# A Nanobody Against a Thiamine-Phosphate Synthase: Notes on a Mixed Greasy and Charged Site

The target is Secondary thiamine-phosphate synthase enzyme, shown here as a sequence that may be one domain of the full protein. The binder is a nanobody, a single antibody domain that reaches its target mostly through three loops, CDR1, CDR2 and CDR3. Every structure and every effect on binding described here comes from computation, a reasonable guess and not a measurement.

Target sequence: MIRHLEFKSRTRTDMIDITSAVQEQVRSAAVRNGVCHLFVLHTTAGITINEGADPAVQRDMVNFLDRLVPIDPYFTHAEGNSDAHIKSTLTGTSLTVFIVEGKLLLGSWQSIYLCEFDGPRHRRVAVKVVPDP

Starting nanobody sequence: QVQLVESGGGLVQPGGSLRLSCAASGFISSFNFMGWYRQAPGKQRELVARFGNDIYWEYADSVKGRFTISGDNAKNTVYLQMNSLKPEDTAVYYCNAIKFPGPKSPEAYDYWGQGTQVTVSS

Structure prediction before any mutation:
Amino acid sequence: MIRHLEFKSRTRTDMIDITSAVQEQVRSAAVRNGVCHLFVLHTTAGITINEGADPAVQRDMVNFLDRLVPIDPYFTHAEGNSDAHIKSTLTGTSLTVFIVEGKLLLGSWQSIYLCEFDGPRHRRVAVKVVPDP
Amino acid sequence: QVQLVESGGGLVQPGGSLRLSCAASGFISSFNFMGWYRQAPGKQRELVARFGNDIYWEYADSVKGRFTISGDNAKNTVYLQMNSLKPEDTAVYYCNAIKFPGPKSPEAYDYWGQGTQVTVSS
Repeated sequence: MIRHLEFKSRTRTDMIDITSAVQEQVRSAAVRNGVCHLFVLHTTAGITINEGADPAVQRDMVNFLDRLVPIDPYFTHAEGNSDAHIKSTLTGTSLTVFIVEGKLLLGSWQSIYLCEFDGPRHRRVAVKVVPDP
Repeated sequence: QVQLVESGGGLVQPGGSLRLSCAASGFISSFNFMGWYRQAPGKQRELVARFGNDIYWEYADSVKGRFTISGDNAKNTVYLQMNSLKPEDTAVYYCNAIKFPGPKSPEAYDYWGQGTQVTVSS
């Protein structure tokens, strides 16, 4: 079964920790061992795993991505948000996380982040929890 | 010592509206999620709607577009606005709060209210 989770981003570039929402999907599905597939249903948002303990990491990532892919007057997309499309492509839009003993298999520093590149917006993440045979 | 108290249930005709309230004894922002479940006679309790601190929302497909969940941090209260009610929405509605004890815990603390009856009669 696929569930759609909705998140509201607050700023144009935003990183939202969605780990507990994903863990709740695993708990609700009662899957002890298996895989969790995550898919972002947007072309101007992405998903990644990165450090959850120090907010400076997210700040540095957001600031650097804005410098790496600035709005460029030579972009031709009519909506003017090609920087967000590029950031989405660089970040990626899907993840797979293993489930072991009811727990997302994440290292001590790892959290799952929904990355907004053209916010504030409502964003959807598809979650598919698949038990081991 | 978390206390959740529901109110606003009742009898309503099809197409009508109700607003459920859930008053919490502590800060609603301290929970990962707060929401509403419902249970009709002979059925399993099912998620209706839940949210997390103005960032996260989840709705059952059967209520999407008709029900809206919201919170008021100043009043420590969670609301469920129910519009275009149908007989199949008849159930006991329970307020729920979920707290994960650690950052990646597979288990959560569930807190439940006593429930409030919603009856939609044709």

Residues are numbered sequentially along each chain, not by an antibody numbering scheme.

The chemical problem is one of mixed surfaces. On the target, a strand offers the greasy side chains L5 and F7, with the backbone of E6 and K8 open to pairing. Beside it lies a helix carrying small S20 and A21, polar Q23, acidic E24 and basic R27. Loop residues G102, K103 and S108 form another edge. A binder has to bury grease, answer charges of both signs and satisfy exposed backbone, all at once.

In the starting model, CDR2 of the nanobody lies along the strand: I55 and W57 pair backbone to backbone with target K8 and E6, while Y56 sits on L5, F7 and A21. R50, also in CDR2, forms a salt bridge with E24, and E58 forms one with R3. F33 in CDR1 and F100 in CDR3 cover the helix. Further along CDR3, K104 and P106 meet the loop edge, and D110 pairs with R27.

Each variant below is compared with the parent sequence, meaning the best design at that point.

## 1. F100→L

F100 lies in CDR3 of the nanobody, where its ring rests against target S20, Q23 and E24. The substitution keeps a greasy side chain but removes the aromatic ring.

This variant is predicted to be strongly damaging, and the parent sequence stays as it was. The model no longer settles on a trustworthy placement, so no new contacts can be read for L100. A likely reason is that leucine cannot replace the flat aromatic surface that phenylalanine lays against the helix.

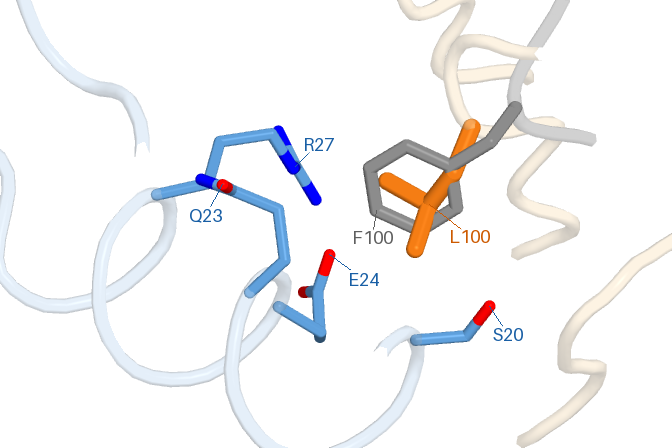
Close-up of F100→L, the old side chain in gray and the new one in orange, with target residues S20, Q23, E24 and R27 in blue. These views use one predicted model apiece and draw its polar contacts as dashes; the text counts only contacts that most of the models share.

## 2. Y56→N

Y56 sits in CDR2, against target L5, F7 and A21, the greasiest patch of the site. Asparagine is smaller and polar, and has no ring.

The prediction is again strongly damaging, so F100 and Y56 both remain in the parent sequence. With N56 in place, the computed complex loses its confident arrangement. The probable cause is a mismatch of polarity: an amide offers little to a leucine and a phenylalanine.

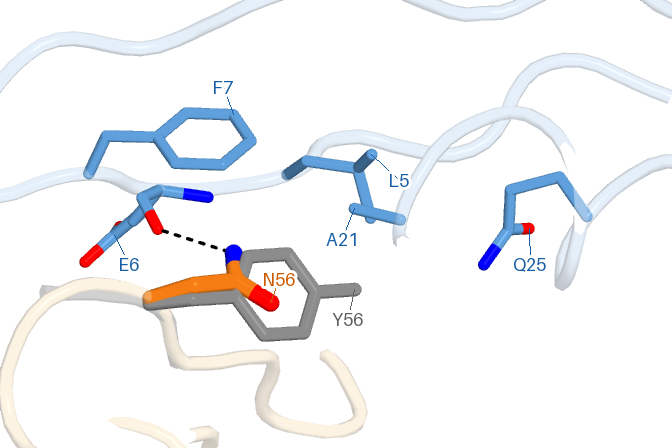
Close-up of Y56→N, with target residues L5, E6, F7, A21 and Q25.

## 3. Y56→A with I98→V

Two substitutions are made together. Y56 covers target L5, F7 and A21, as before. I98, in CDR3, makes only light contact with E24 and R27. Alanine cuts the first side chain back to a single methyl group, while valine trims the second slightly.

Together they are predicted to be strongly damaging, and neither is kept. Neither new residue has a reliable position in the model. Loss of the large side chain at 56 is a plausible contributor, but the pair was not separated, so the blame cannot be assigned.

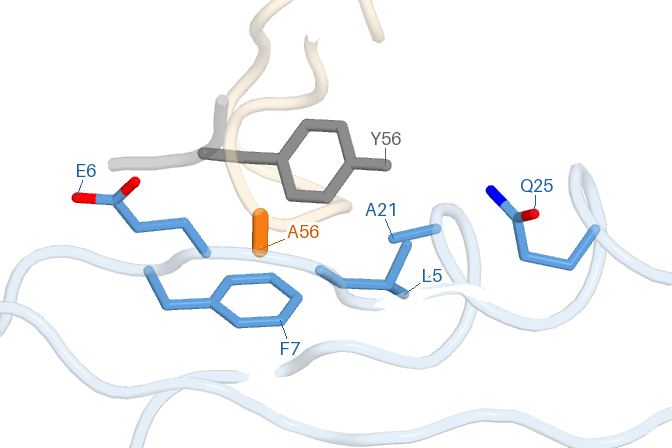
Close-up of Y56→A, the variant laid onto the earlier design's pose, with target residues L5, E6, F7, A21 and Q25.

## 4. F100→Y

The notebook returns to CDR3 position 100, where F100 touches S20, Q23 and E24 of the target. Tyrosine keeps the aromatic ring and adds a hydroxyl group.

This substitution is predicted to be advantageous, and Y100 enters the parent sequence. In the new model Y100 still lies against Q23 and E24, and now hydrogen-bonds to both the side chain and the backbone of E24. The gain plausibly comes from adding a polar group beside a polar, acidic residue without giving up the ring. One less welcome feature appears elsewhere: the nanobody's K64 comes near R124, a like charge.

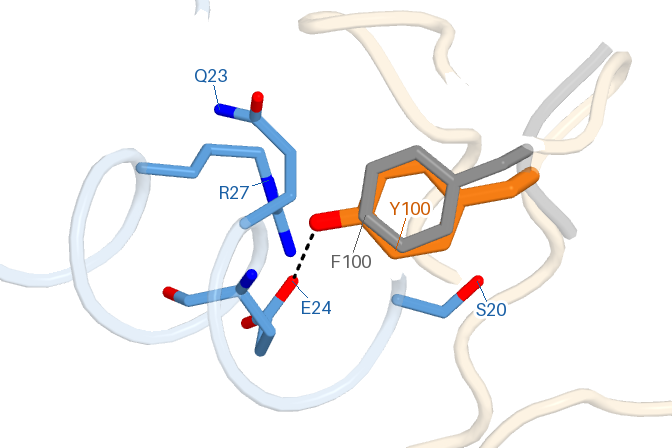
Close-up of F100→Y, with target residues S20, Q23, E24 and R27.

## 5. R50→V

R50, in CDR2, rests on target E24 and forms a salt bridge with it. Valine is shorter, greasy and uncharged.

The outcome is predicted to be strongly damaging; R50 stays. No dependable pose remains from which to read the contacts of V50. The likely reason is simple electrostatics, since valine cannot answer the negative charge of E24.

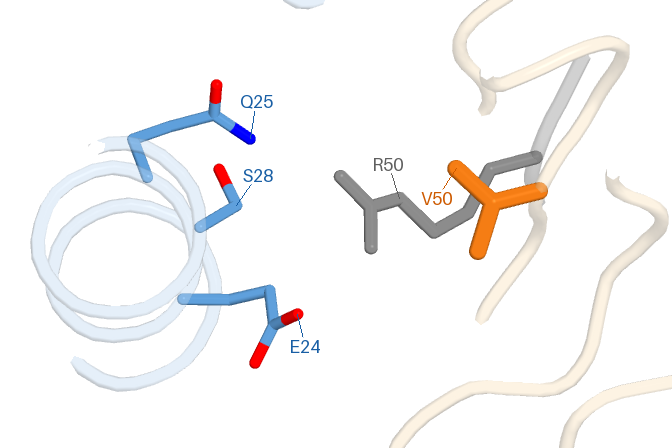
Close-up of R50→V, with target residues E24, Q25 and S28.

## 6. W57→N with P106→Y

This variant changes two loops. In CDR2, W57 pairs through its backbone with target E6, and its side chain covers E6, K8 and H122. In CDR3, P106 touches K103. The first substitution exchanges a large aromatic for a small amide; the second exchanges a compact proline for a large aromatic.

The combination is predicted to be damaging, though not as severely as the variants that lost their pose, and the parent sequence is unchanged. N57 keeps the backbone pairing with E6 but loses the side-chain coverage. Y106 touches Q23 as well as K103, and K64 moves away from R124. Lost surface at 57 may outweigh the contact gained at 106, but the two effects were never isolated.

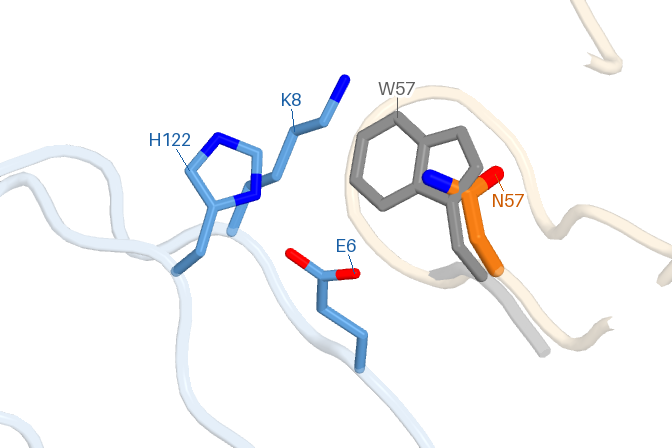
Close-up of W57→N, with target residues E6, K8 and H122.

## 7. Y56→R with S105→N

Y56 still covers target L5, F7 and A21. S105, in CDR3, makes only a glancing contact with Q23. One substitution puts a long, positively charged side chain on the greasy patch, and the other slightly enlarges a polar residue.

The pair is predicted to be strongly damaging and is not carried forward. The model gives no confident placement for either new residue. A positive charge set against leucine and phenylalanine is a reasonable suspect, though S105→N was changed at the same time and its share is unknown.

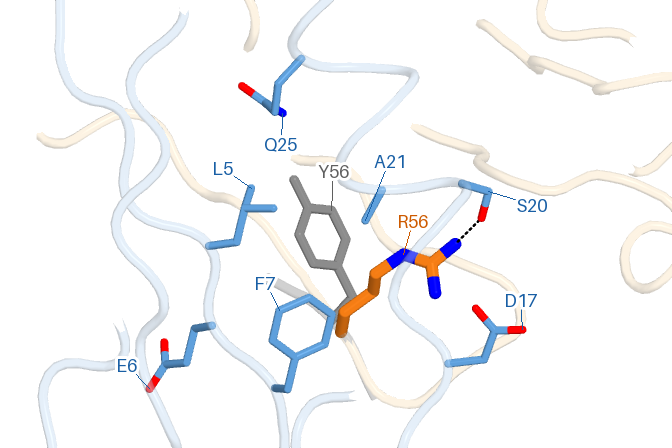
Close-up of Y56→R, with target residues L5, E6, F7, D17, S20, A21 and Q25.

## 8. E58→Q

E58 closes the CDR2 stretch. In the parent sequence it rests on target L5 and hydrogen-bonds to Q25; the salt bridge to R3 seen in the starting model is no longer listed. Glutamine has nearly the same size and shape but no charge.

The substitution is predicted to be advantageous, and Q58 joins Y100 in the parent sequence. Q58 keeps both contacts, with L5 and with Q25. Perhaps a neutral amide suits a greasy and polar pair of neighbors better than a full charge does. The approach of K64 to R124 also disappears.

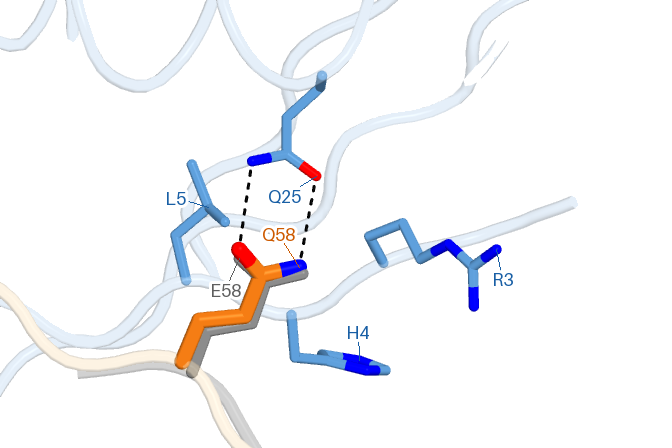
Close-up of E58→Q, with target residues R3, H4, L5 and Q25.

## 9. F33→L

F33 is the main CDR1 contact, touching target S20, A21 and E24. Leucine stays greasy but is smaller and lacks the ring.

Here the prediction is strongly damaging, and F33 is retained. L33 reaches only E24, and the harm spreads: Y100 loses its contacts with Q23 and E24, including its hydrogen bond to the backbone of E24. The aromatic surface of F33 probably helps hold this side of the interface together, so that its loss is felt in CDR3 as well.

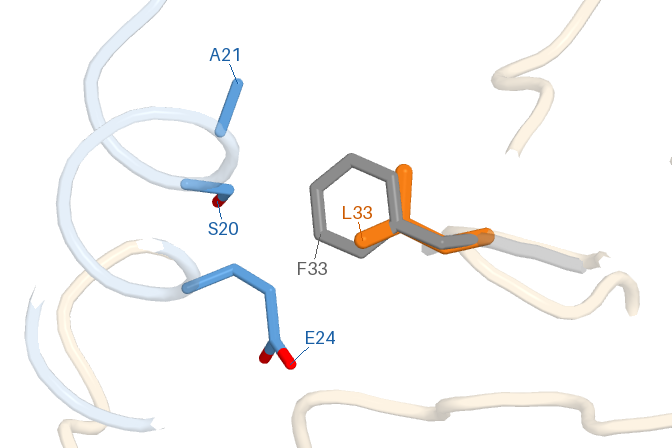
Close-up of F33→L, with target residues S20, A21 and E24.

## 10. I98→H

I98 lies at the start of the CDR3 contact region and only brushes target E24 and R27. Histidine replaces a greasy, branched side chain with a polar ring.

The variant is predicted to be strongly damaging, leaving the parent sequence as it was. The computed complex has no confident pose for H98. Such slight contacts do not explain so large an effect; the greasy character of I98 may matter in some way they do not show.

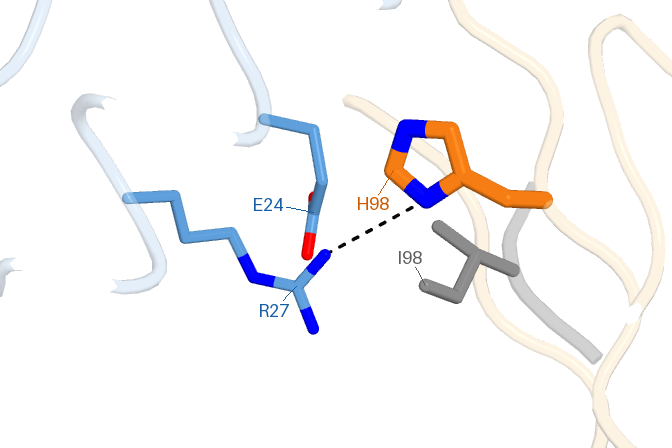
Close-up of I98→H, with target residues E24 and R27.

## 11. I55→F

I55, in CDR2, is joined to target K8 by backbone-to-backbone hydrogen bonding. No side-chain contact is listed for it. Phenylalanine is also greasy, but larger.

This is predicted to be damaging, and I55 stays. F55 keeps the same backbone pairing with K8, so the contacts give no reason for the decline.

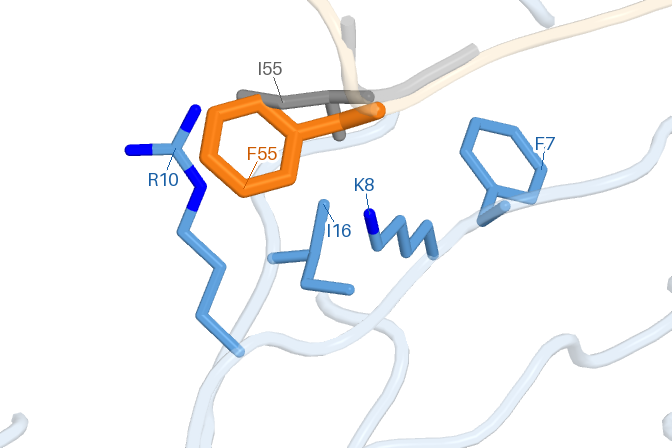
Close-up of I55→F, with target residues F7, K8, R10 and I16.

## 12. Y56→I

At CDR2 position 56, Y56 touches target L5, F7 and A21. Isoleucine is greasy, like its surroundings, but has no ring.

The model rates the change as damaging, though less so than asparagine at the same position, and Y56 is kept. I56 still meets F7 and A21 but loses L5, and K64 again comes near R124. Greasiness seems to preserve part of the fit, while the smaller, non-aromatic side chain covers less of the patch.

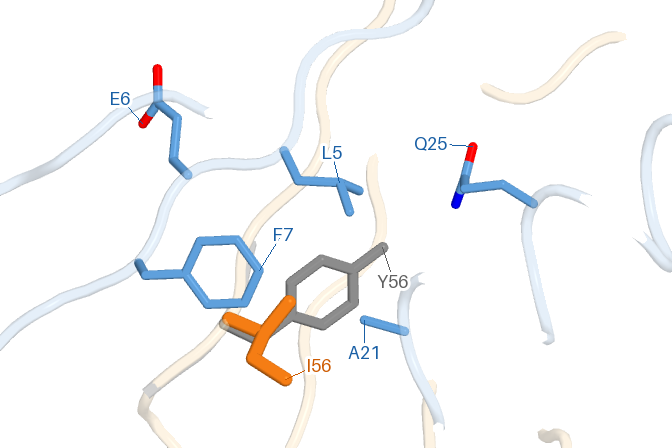
Close-up of Y56→I, with target residues L5, E6, F7, A21 and Q25.

## 13. R50→K

R50 rests on target E24 and forms a salt bridge with it. Lysine carries the same positive charge on a different end group.

The substitution is predicted to be tolerated, with about the same result as the parent sequence, which therefore does not change. K50 keeps both the contact and the salt bridge with E24. Elsewhere, the nanobody's E107 gains a salt bridge with target R32, while Y100 loses its hydrogen bond to the backbone of E24. Conserved charge is the likely reason so little changes.

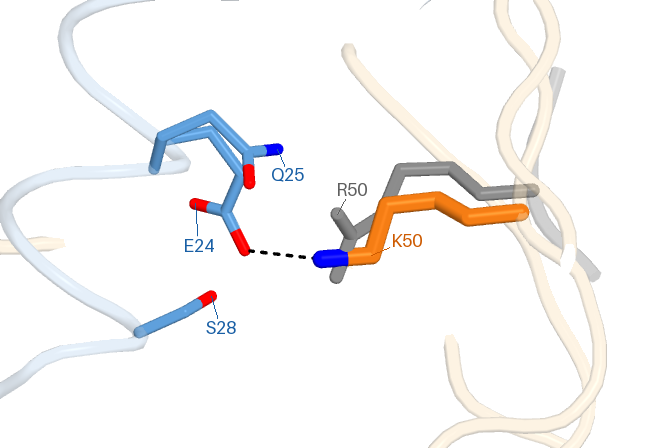
Close-up of R50→K, with target residues E24, Q25 and S28.

## 14. Y100→L

Y100 now touches Q23 and E24 on the target helix and hydrogen-bonds to the side chain and backbone of E24. Leucine removes both the ring and the hydroxyl.

A strongly damaging effect is predicted, and Y100 remains. L100 touches only S20. Nanobody K104 also loses its hydrogen bonds to the backbone of G107, S108 and Q110. Leucine can neither hydrogen-bond through its side chain nor offer an aromatic face, which fits its poor showing from either parent residue, phenylalanine or tyrosine.

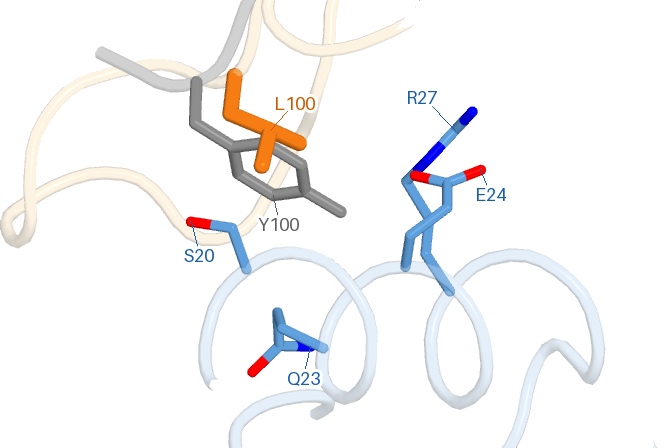
Close-up of Y100→L, with target residues S20, Q23, E24 and R27.

## 15. Y56→F

Y56 is in contact with target L5, F7 and A21, with no hydrogen bond listed for its hydroxyl. Phenylalanine keeps the ring and drops that polar group.

The change is predicted to be advantageous, and F56 joins Y100 and Q58 in the parent sequence. F56 holds the same three neighbors, L5, F7 and A21. The likely benefit is a better match of polarity, a wholly greasy ring on a greasy patch. K64 is once more near R124, yet the overall prediction still improves.

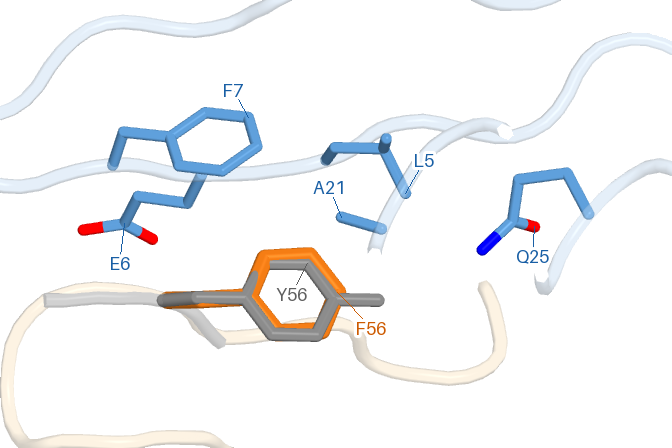
Close-up of Y56→F, with target residues L5, E6, F7, A21 and Q25.

## 16. R50→Y

R50 again supplies the salt bridge to target E24. Tyrosine can hydrogen-bond and has a broad ring, but it is neutral.

The prediction is damaging, and R50 stays in place. Y50 does touch E24 and hydrogen-bonds to it, and I98 gains contact with E24 too. Against that, K104 loses its hydrogen bond to the backbone of S108, P106 leaves G102, and A108 leaves R27. A neutral hydrogen bond is probably a weaker answer to E24 than a full positive charge.

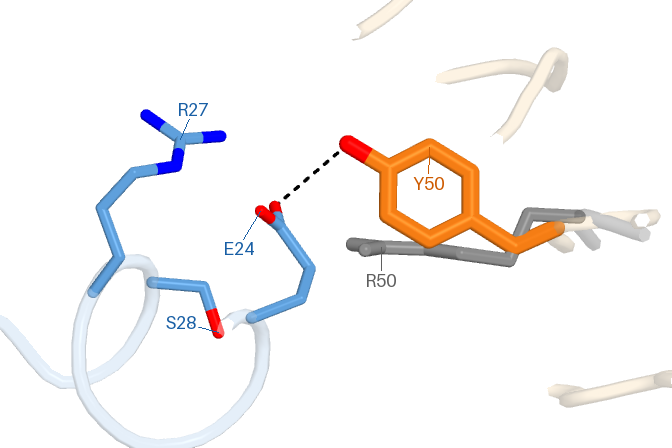
Close-up of R50→Y, with target residues E24, R27 and S28.

## 17. A108→S

A108, in CDR3, rests against target R27. Serine is only slightly larger and adds a hydroxyl group.

This is predicted to be damaging, and A108 is kept. S108 forms a hydrogen bond to R27, while P106 loses its contact with G102. An added hydrogen bond would ordinarily look helpful, so these contacts do not clearly explain the result.

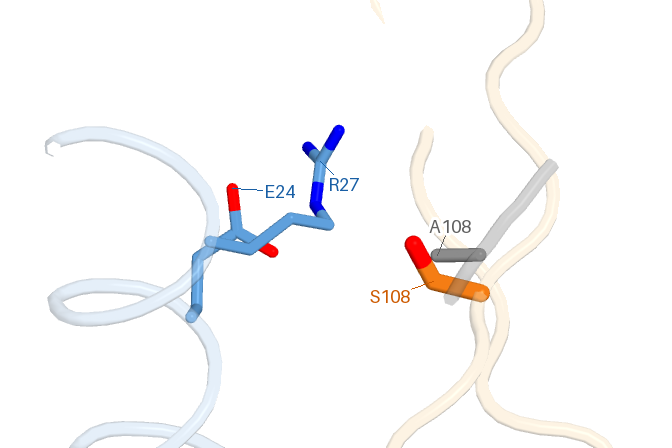
Close-up of A108→S, with target residues E24 and R27.

## 18. P101→V with P106→A

Two CDR3 prolines change together. P101 has no steady contact with the target, while P106 touches G102 and K103. Both replacements lack proline's ring, and alanine is also smaller.

The pair is predicted to be advantageous and is carried forward. A106 keeps K103 but not G102, and V101 still has no steady contact. I98 now touches E24, and K104 gains a hydrogen bond from its own backbone to K103, but loses those its side chain made to the backbone of G107 and S108. W57 no longer touches E6 with its side chain. These mixed changes do not account for the gain, and neither substitution can be credited alone.

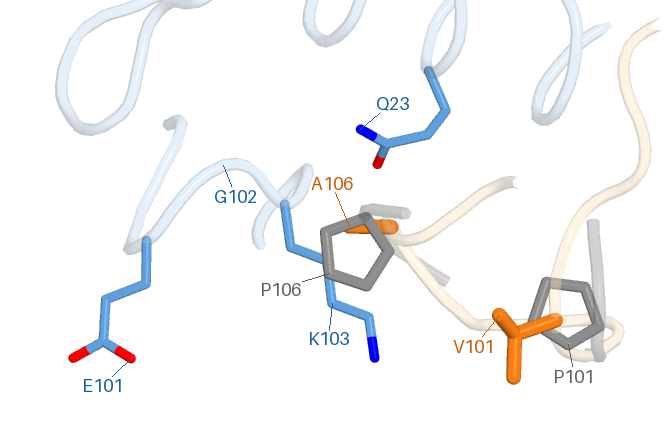
Close-up of P106→A and P101→V, with target residues Q23, E101, G102 and K103.

## The final design

The best design carries F100→Y, E58→Q, Y56→F, P101→V and P106→A. It is predicted to be far better than the starting nanobody, with a confident modelled interface.

Final nanobody sequence: QVQLVESGGGLVQPGGSLRLSCAASGFISSFNFMGWYRQAPGKQRELVARFGNDIFWQYADSVKGRFTISGDNAKNTVYLQMNSLKPEDTAVYYCNAIKYVGPKSAEAYDYWGQGTQVTVSS

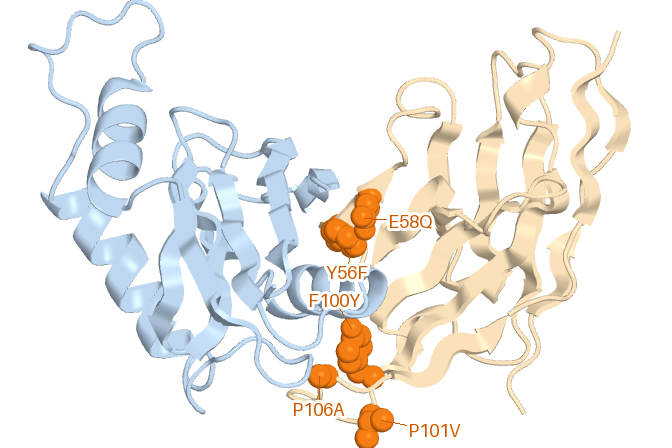
The whole final complex, target in pale blue and binder in pale orange, with the side chains that differ from the start as orange spheres.

## What this target wants from a binder

The predictions favor an aromatic, fully greasy side chain at nanobody position 56, over target L5, F7 and A21. Phenylalanine does best there, tyrosine next, and isoleucine is worse. Asparagine fails badly, as do alanine and arginine, though those two were tried only alongside other changes.

Position 50 needs a positive charge for E24. Arginine and lysine serve about equally, tyrosine is worse despite its hydrogen bond, and valine fails.

Facing the helix, position 100 favors an aromatic ring with a hydroxyl that can reach E24; leucine is poor there. Position 33 favors phenylalanine over leucine. At 58, neutral glutamine is preferred to glutamate beside L5 and Q25.

Some positions call for caution. I55, I98 and A108 are best left alone on present evidence, although their contacts do not explain why. W57 probably deserves keeping, but it was changed only together with P106. The gain from altering P101 and P106 likewise belongs to the pair.

Two habits are worth avoiding. One is placing polar or charged groups on the L5 and F7 patch. The other is judging a variant by a single contact: K64 approaches R124 in better and worse designs alike, and a new hydrogen bond at 108 accompanies a predicted loss.